The surface covered by this binder, a nanobody, lay on a GK1464-like domain-containing protein from Bacillales. It combined a largely hydrophobic helical face with the exposed edge of a strand and the neighbouring sheet, bordered by acidic side chains. No design described here was made or assayed, and all structures and binding effects are predictions.

Target sequence: MDFLPREQIINALQEPLQSYISKYGIDDIGIFEEEGQDNQYYMGYTVKKSGKTYHIHSPYTKNDNGGLAPVKNEWTVETDEPQKDDRRGFNDLDQAFREI

Starting nanobody: QVQLVESGGGLVQAGGSLRLSCAVSGRTLKGHAMGWFRQAPGKEREFVATISSSGDSALYADSVKGRFTISRDTAKNMVFLQMNSLKIEDTALYYCAVLRPRVLYAVNPVSFVEYWGQGTQVTVSS

The predicted pose of the binder on its target:
Amino acid sequence: MDFLPREQIINALQEPLQSYISKYGIDDIGIFEEEGQDNQYYMGYTVKKSGKTYHIHSPYTKNDNGGLAPVKNEWTVETDEPQKDDRRGFNDLDQAFREI
Amino acid sequence: QVQLVESGGGLVQAGGSLRLSCAVSGRTLKGHAMGWFRQAPGKEREFVATISSSGDSALYADSVKGRFTISRDTAKNMVFLQMNSLKIEDTALYYCAVLRPRVLYAVNPVSFVEYWGQGTQVTVSS
């Protein structure tokens, strides 16, 4: 399990942001970050498309030094709408973007 | 209901420093990143810096890295921007902003701002 500094993961997530706008026809995209319980951590994207906001994130675990390591290769799509269920099991980010 | 009040703007010579403050009232901002944006005459409002809800992490526009430092005092509901080595190009109206929860940064961060301040003028002279 390879732990990386948080900043390094953010920089990697930032690099393709502009290309994702054109590739997937989205209105805007930003960096999603949420700290969970028990050293759980979630990172990915917040996406605006067709008047709706989606969060596309992957699970990480945090070590004592604040380093982050992926838990599994999975992308979850969720919305701000309270009634929409999460979608799980996307094996890559392209599949998650196509779901929205 | 939510009010953001900026202060600390003014006239300063190039190479000088200013410190901007933003006080937030009306509700708690746990879970919200905060930021500074600026708008020069004839230009669109642009991202300057954001800081996480905890205050542990900050992101900066390339044009201000190494010169500006964002910080926050969550107990007092305040955010600050220390601006050093000011350039004429930094002349703008500076806005404090509250971003929606869980968003740290965006390609167009204006799209994710929930509340804006009214702005404080920074003018850098030669």

Residues are numbered sequentially along each chain, without an antibody numbering scheme. In the starting model, the binder's CDR3 loop ran along the target's strand from Asp28 to Glu33, while CDR2 met the helical residues Arg6 and Ile10. Each variant carried one swap in the binder and was compared with the incumbent, the best design up to that point.

## Leu104→Met

After Leu104→Met, the binder was predicted to bind more loosely. This CDR3 leucine had rested against the target's Ile10 while its backbone hydrogen-bonded to that of Ile31. With methionine, no reliable binding pose emerged. Both side chains are hydrophobic, so the site may prefer leucine's compact, branched shape to a longer, more flexible chain.

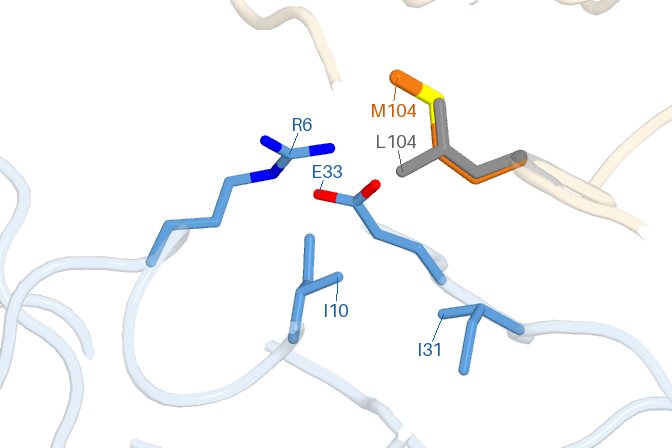
Leu104→Met beside the target's Arg6, Ile10, Ile31 and Glu33, with the old side chain in gray, the new one in orange and target residues in blue. Only one of the repeated predictions is pictured each time, with dashes for its possible hydrogen bonds; the description keeps to bonds found in a majority of the models.

## Ser111→Ile

In the Ser111→Ile variant, modelled recognition of the target was poorer than in the incumbent. Ser111, late in CDR3, had hydrogen-bonded to the target's Asp28 and lain against Lys48, which also bonded to its backbone. The variant could not be placed with confidence. Isoleucine removes the hydroxyl and adds a branch right beside the backbone, where room may be scarce.

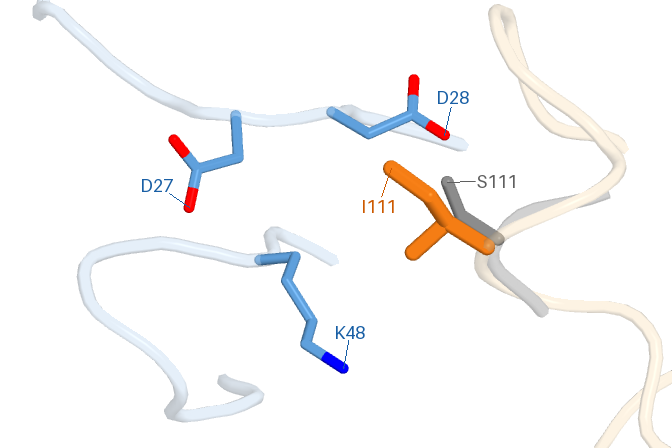
Ser111→Ile with the target's Asp27, Asp28 and Lys48.

## Arg102→Val

Against the target, the Arg102→Val variant was predicted to perform worse than the incumbent. In CDR3, Arg102 had contacted the target's Phe32, paired its backbone with Glu33, and formed salt bridges with Glu34, Glu78 and Asp80. Valine gave no dependable pose. Either the lost charge or the new branch near the paired backbone could have been responsible.

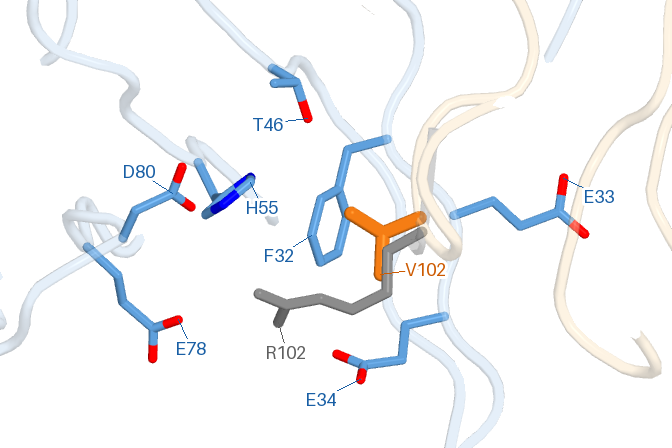
Arg102→Val among the target's Phe32, Glu33, Glu34, Glu78 and Asp80.

## Arg102→Thr

Given Arg102→Thr, the binder was expected to bind the target worse, and its placement was again uncertain. Threonine resembles valine in shape but carries a hydroxyl, so polarity alone did not make a short, branched residue acceptable beside the target's Glu33 and Glu34.

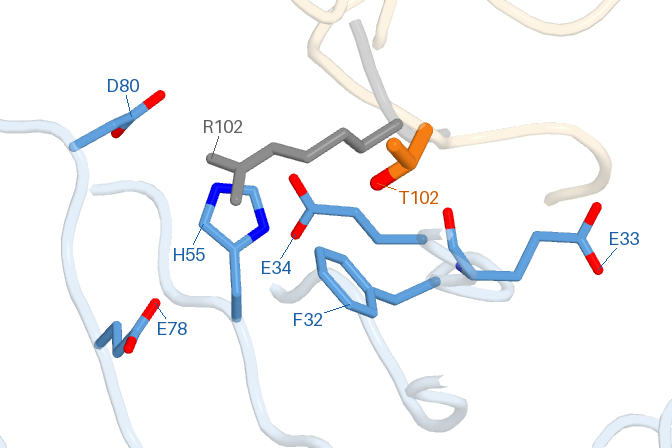
Arg102→Thr near the target's Phe32, Glu33, Glu34, Glu78 and Asp80.

## Val107→Ile

Val107→Ile made no appreciable difference to predicted binding. The CDR3 valine had nestled against the target's helical Leu17 and Ile21, with backbone bonding to Ile29. Isoleucine kept all of this and reached Gln18, while the binder's Arg102 picked up a contact with the target's His55. These additions brought no clear benefit, and valine stayed.

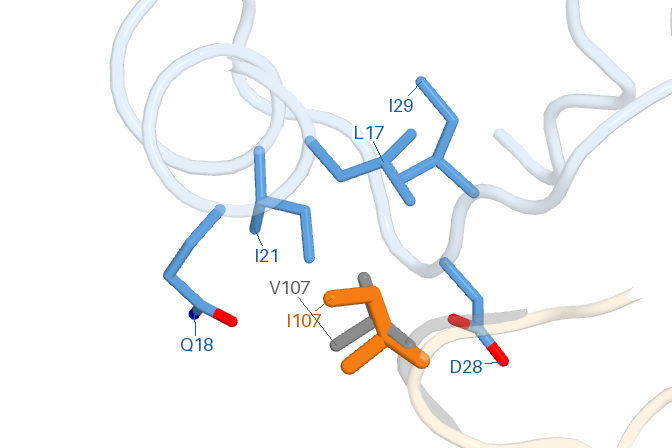
Val107→Ile with the target's Leu17, Gln18, Ile21 and Ile29.

## Arg102→Lys

The conservative swap Arg102→Lys left computed binding about as it was, and was not kept. Lysine preserved the packing on the target's Phe32 and Glu34, the backbone bond to Glu33 and the salt bridge with Glu34. It lost the bridges to Glu78 and Asp80 without evident cost, suggesting that they contributed little. Like arginine, it is unbranched near the backbone.

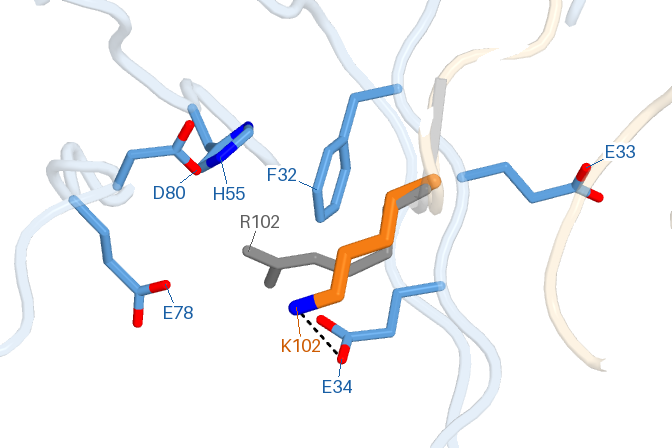
Arg102→Lys alongside the target's Phe32, Glu33, Glu34, Glu78 and Asp80.

## Val107→Trp

After Val107→Trp, the binder was predicted to bind much as before. The large ring retained valine's contacts with the target's Leu17 and Ile21 and spread onto Gln18 and Ile29, leaving the backbone bond intact. This spot seemed open enough to accept hydrophobic residues of very different sizes without rewarding bulk, so the incumbent stood.

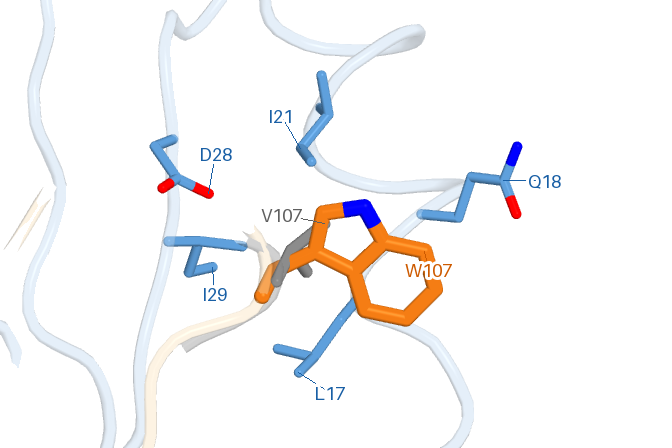
Val107→Trp against the target's Leu17, Gln18, Ile21 and Ile29.

## Leu99→Thr

In the Leu99→Thr variant, predicted recognition was poorer than in the incumbent, and no convincing pose was found. Leu99, near the start of CDR3, had made no lasting contact with the target, so the interface contacts do not explain the loss. The leucine may have supported the loop's shape from within the binder.

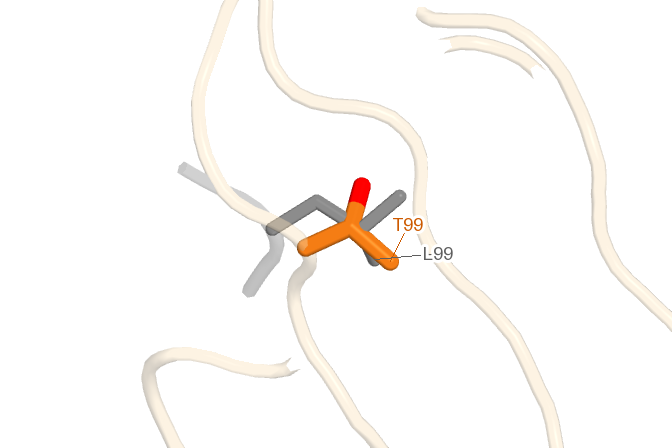
Leu99→Thr, with no target residue close enough to be drawn.

## Phe112→Pro

The Phe112→Pro variant performed worse than the incumbent in the prediction. This CDR3 aromatic ring had lain across the target's Asp28, Thr46 and Lys48, and without it the binding mode became doubtful. Proline offers much less surface and restricts the backbone, so it may have both uncovered this patch of sheet and bent the loop.

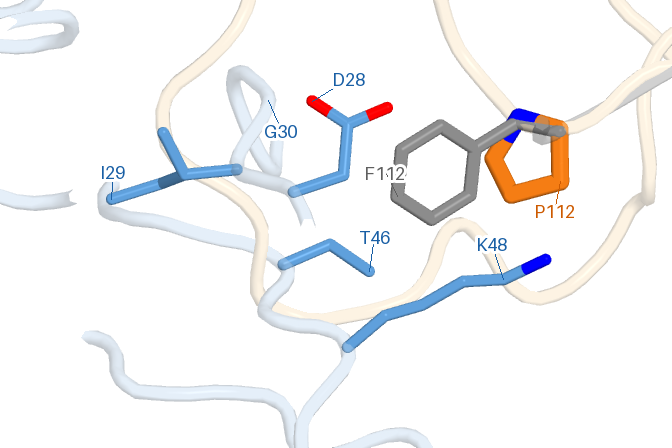
Phe112→Pro, laid onto the earlier design's pose, with the target's Asp28, Thr46 and Lys48.

## Tyr105→Lys

With Tyr105→Lys, the binder was expected to bind the target worse. Tyr105 in CDR3 had fitted against the target's Gln14, Leu17 and Ile31, where helix meets strand, and shared backbone bonding with Ile31. The lysine variant yielded no trustworthy complex. A flexible, charged chain was probably a poor replacement for a flat ring on this mostly nonpolar surface.

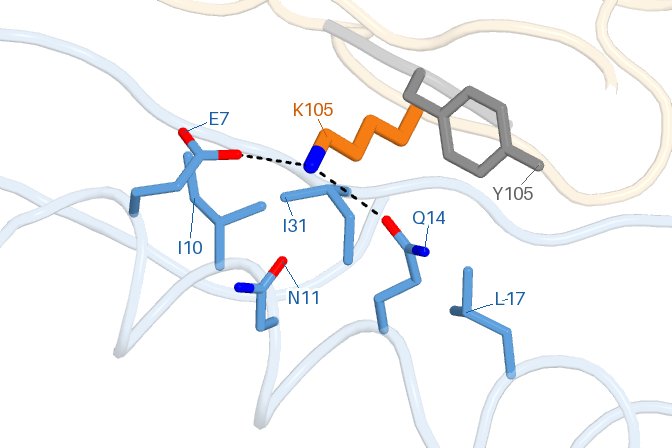
Tyr105→Lys near the target's Ile10, Gln14, Leu17 and Ile31.

## Tyr105→Gln

Tyr105→Gln made predicted binding weaker and likewise left the pose unresolved. Glutamine is neutral, so charge alone could not account for both results at this position. The shared feature was a slim, polar chain replacing the ring that had covered the target's Leu17 and Ile31, which points to a need for broad nonpolar packing.

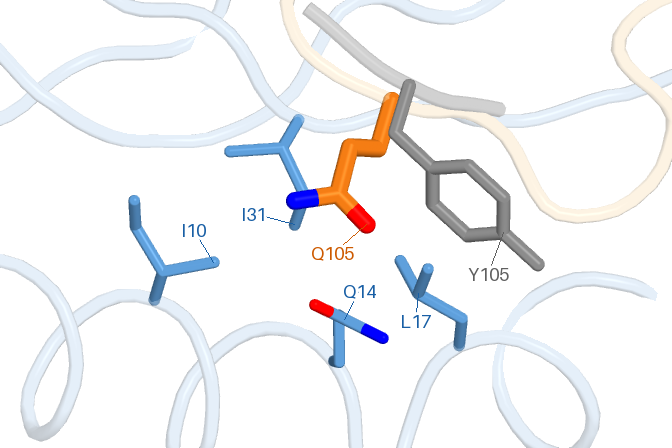
Tyr105→Gln with the target's Ile10, Gln14, Leu17 and Ile31.

## Arg100→Ala

The CDR3 swap Arg100→Ala strengthened predicted binding, and this variant became the incumbent. Arginine had touched and hydrogen-bonded to the target's Thr53 and formed a salt bridge with Asp80, whereas alanine made no persistent contact. The contacts alone therefore do not explain the gain. Possibly those polar bonds did not repay the cost of immobilizing a long side chain and stripping away its water.

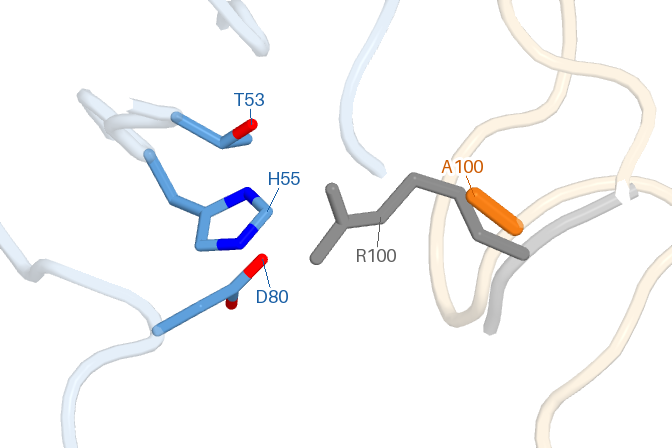
Arg100→Ala beside the target's Thr53, His55 and Asp80.

## Arg102→Pro

After Arg102→Pro, the binder was predicted to bind far more loosely than the new incumbent. With Ala100 in place, Arg102 had kept its earlier contacts and also hydrogen-bonded to the target's His55. The proline variant had no credible pose. Proline lacks a backbone amide hydrogen and has limited freedom to rotate, either of which could disrupt pairing with the target's Glu33.

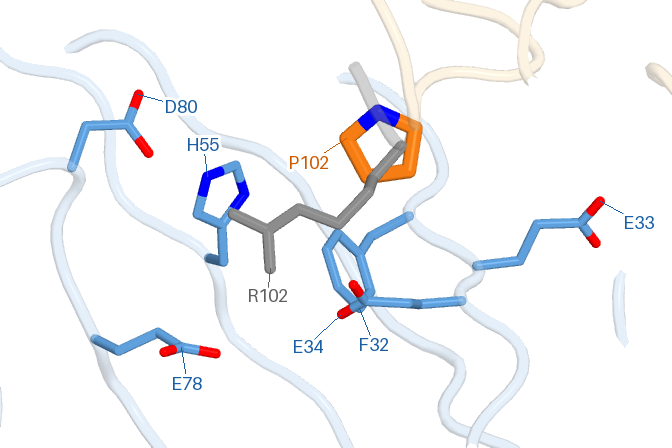
Arg102→Pro among the target's Phe32, Glu33, Glu34, His55, Glu78 and Asp80.

## Ser111→Leu

In the Ser111→Leu variant, computed recognition roughly equalled that of the incumbent, so serine stayed. Leucine gave up the hydrogen bonds to the target's Asp28 and Lys48 and leaned on both residues instead. The hydroxyl thus appeared dispensable. Leucine branches farther from the backbone than isoleucine, which may explain their different outcomes, although only leucine was tried with Ala100 present.

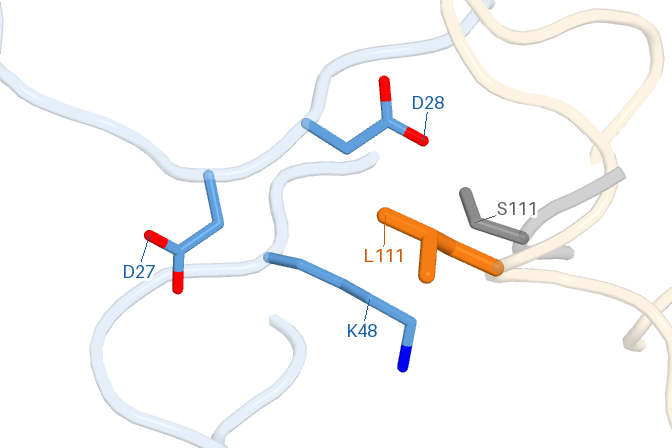
Ser111→Leu next to the target's Asp27, Asp28 and Lys48.

## Leu59→Asp

Against the target, the Leu59→Asp variant was predicted to fare worse than the incumbent. This CDR2 leucine had made a hydrophobic contact with the target's Ile10, and with aspartate the model no longer placed the binder reliably. A carboxylate is costly to remove from water, and a nonpolar neighbour such as Ile10 would probably offer little in return.

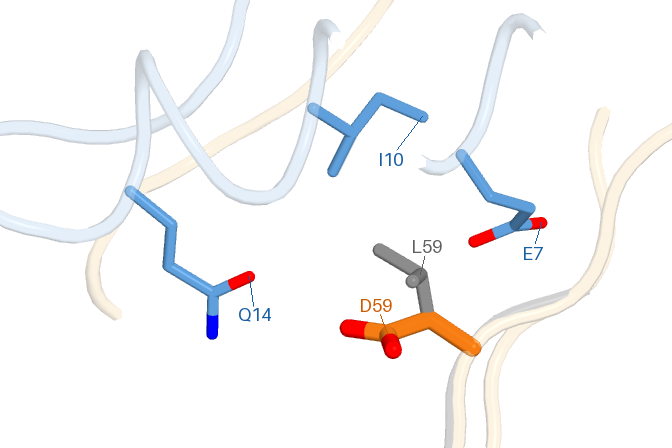
Leu59→Asp, laid onto the earlier design's pose, with the target's Glu7, Ile10 and Gln14.

## Val103→Ala

Given Val103→Ala, the binder was expected to bind the target far worse. Val103 had sat against the target's Thr46, between CDR3 residues whose backbones paired with Glu33 and Ile31. Trimming it left no well-defined pose. Valine favors an extended backbone more than alanine does, so the swap may have both opened a gap and loosened the pairing.

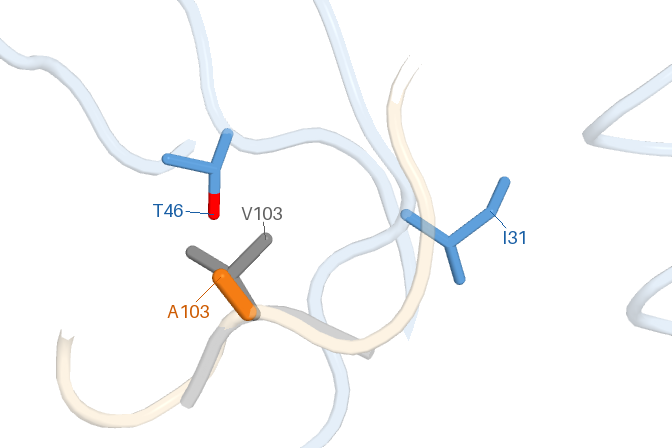
Val103→Ala with the target's Ile31 and Thr46.

## Arg102→Gly

Arg102→Gly made predicted binding much stronger, and the variant, which retained Ala100, became the incumbent. Glycine shed all of arginine's side-chain contacts, including the salt bridges, and kept only the backbone bond to the target's Glu33. Elsewhere, the binder's Asp56 in CDR2 gained a salt bridge with the target's Arg6.

The loss with valine and threonine was therefore unlikely to reflect missing charge alone, although they were tried before Ala100. One reading fits the whole series: this position needed unhindered backbone pairing. Proline and residues branched near the backbone interfered, arginine and lysine were tolerated, and glycine let the loop settle best.

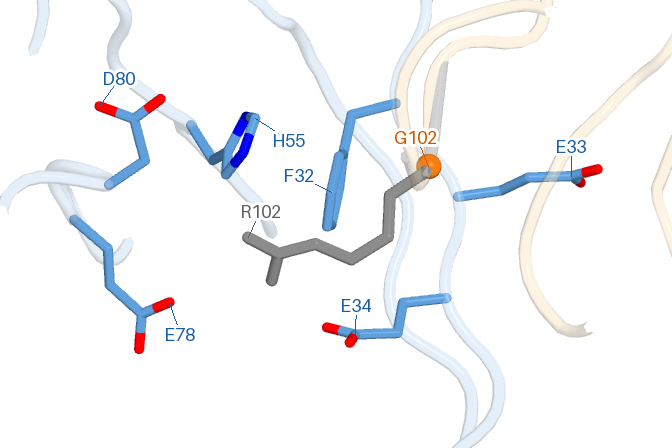
Arg102→Gly with the target's Phe32, Glu33, Glu34, His55, Glu78 and Asp80.

## Phe112→Trp

The aromatic swap Phe112→Trp strengthened modelled binding and was carried forward alongside Ala100 and Gly102. Tryptophan kept phenylalanine's packing on the target's Asp28, Thr46 and Lys48, extended it to Thr53, and added a hydrogen bond to Asp28. A wider ring with its own hydrogen-bond donor seemed well suited to this partly polar patch, consistent with the loss seen when proline replaced the ring.

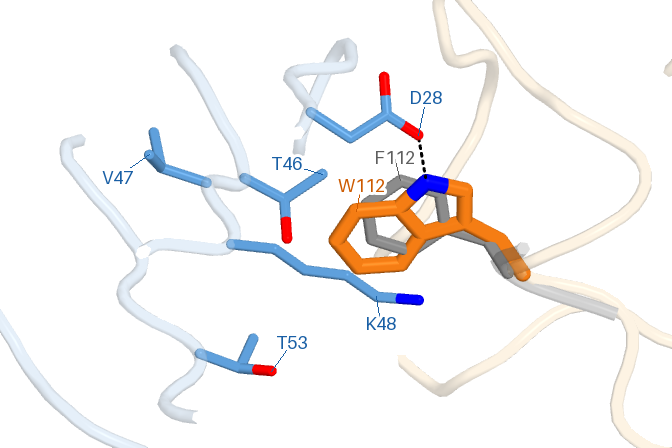
Phe112→Trp against the target's Asp28, Thr46, Lys48 and Thr53.

## Ser54→Trp

After Ser54→Trp, the binder was predicted to bind about as well as before, and the swap was not adopted. This CDR2 serine had only grazed the target's Glu35 and Tyr41. Tryptophan lay against both, reached Glu33 and Glu34, and hydrogen-bonded to Glu35. Covering exposed acidic residues may have cost as much in displaced water as the new contacts returned.

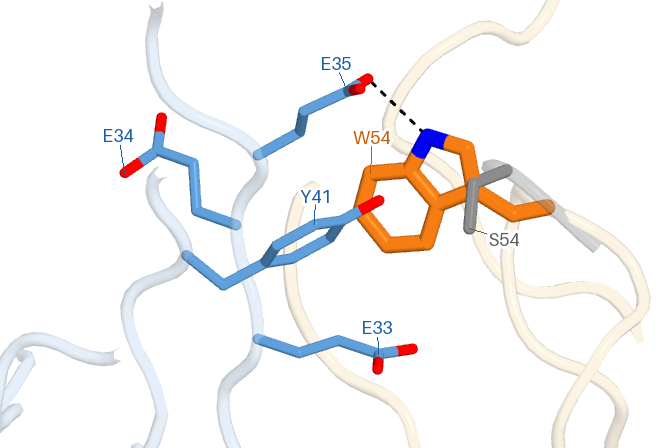
Ser54→Trp near the target's Glu33, Glu34, Glu35 and Tyr41.

## The final design

The best design combined Arg100→Ala, Arg102→Gly and Phe112→Trp. It was predicted to bind far better than the starting nanobody, with a confidently modelled interface.

Final nanobody: QVQLVESGGGLVQAGGSLRLSCAVSGRTLKGHAMGWFRQAPGKEREFVATISSSGDSALYADSVKGRFTISRDTAKNMVFLQMNSLKIEDTALYYCAVLAPGVLYAVNPVSWVEYWGQGTQVTVSS

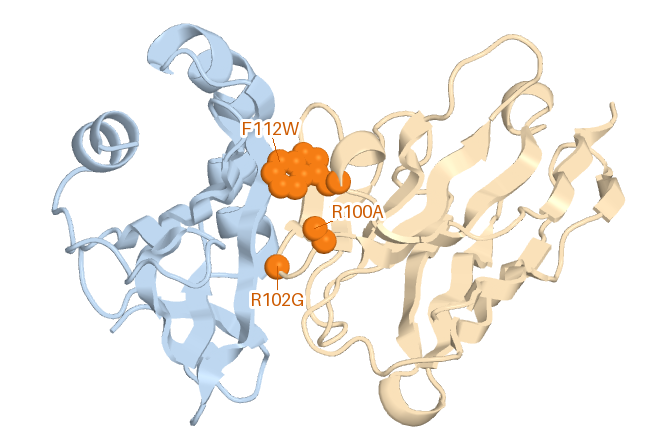
The whole final complex, with the target in pale blue, the binder in pale orange and the side chains that differ from the start as orange spheres.

The predictions favored a binder whose CDR3 paired with the target's strand, through backbone bonds from position 102 to Glu33, 104 and 105 to Ile31, and 107 to Ile29. Along that stretch they favored glycine at 102, valine at 103 against Thr46, leucine at 104 against Ile10, and the tyrosine ring at 105 against Gln14 and Leu17. Position 107 accepted small or large hydrophobic residues beside Leu17 and Ile21. Farther along, the binder's Asn108 and Ser111 hydrogen-bonded to the target's Asp28, and tryptophan was the best residue tried at 112.

In CDR2 of the final model, Asp56 and Ser57 engaged the target's Arg6, while Ser52 and Ser57 bonded to Glu33. Leu59, now resting on the target's Gln14, was worth keeping, as was Leu99 at the base of CDR3.

The predictions argued against proline at 102 or 112, branching close to the backbone at 102 or 111, alanine at 103, methionine at 104, and the polar replacements tried at 59, 99 and 105. Extra bulk at 54 or 107 added contacts without a clear gain. Despite the target's acidic border, the predictions favored small, uncharged residues over arginine at 100 and 102, together with close packing around the paired backbone.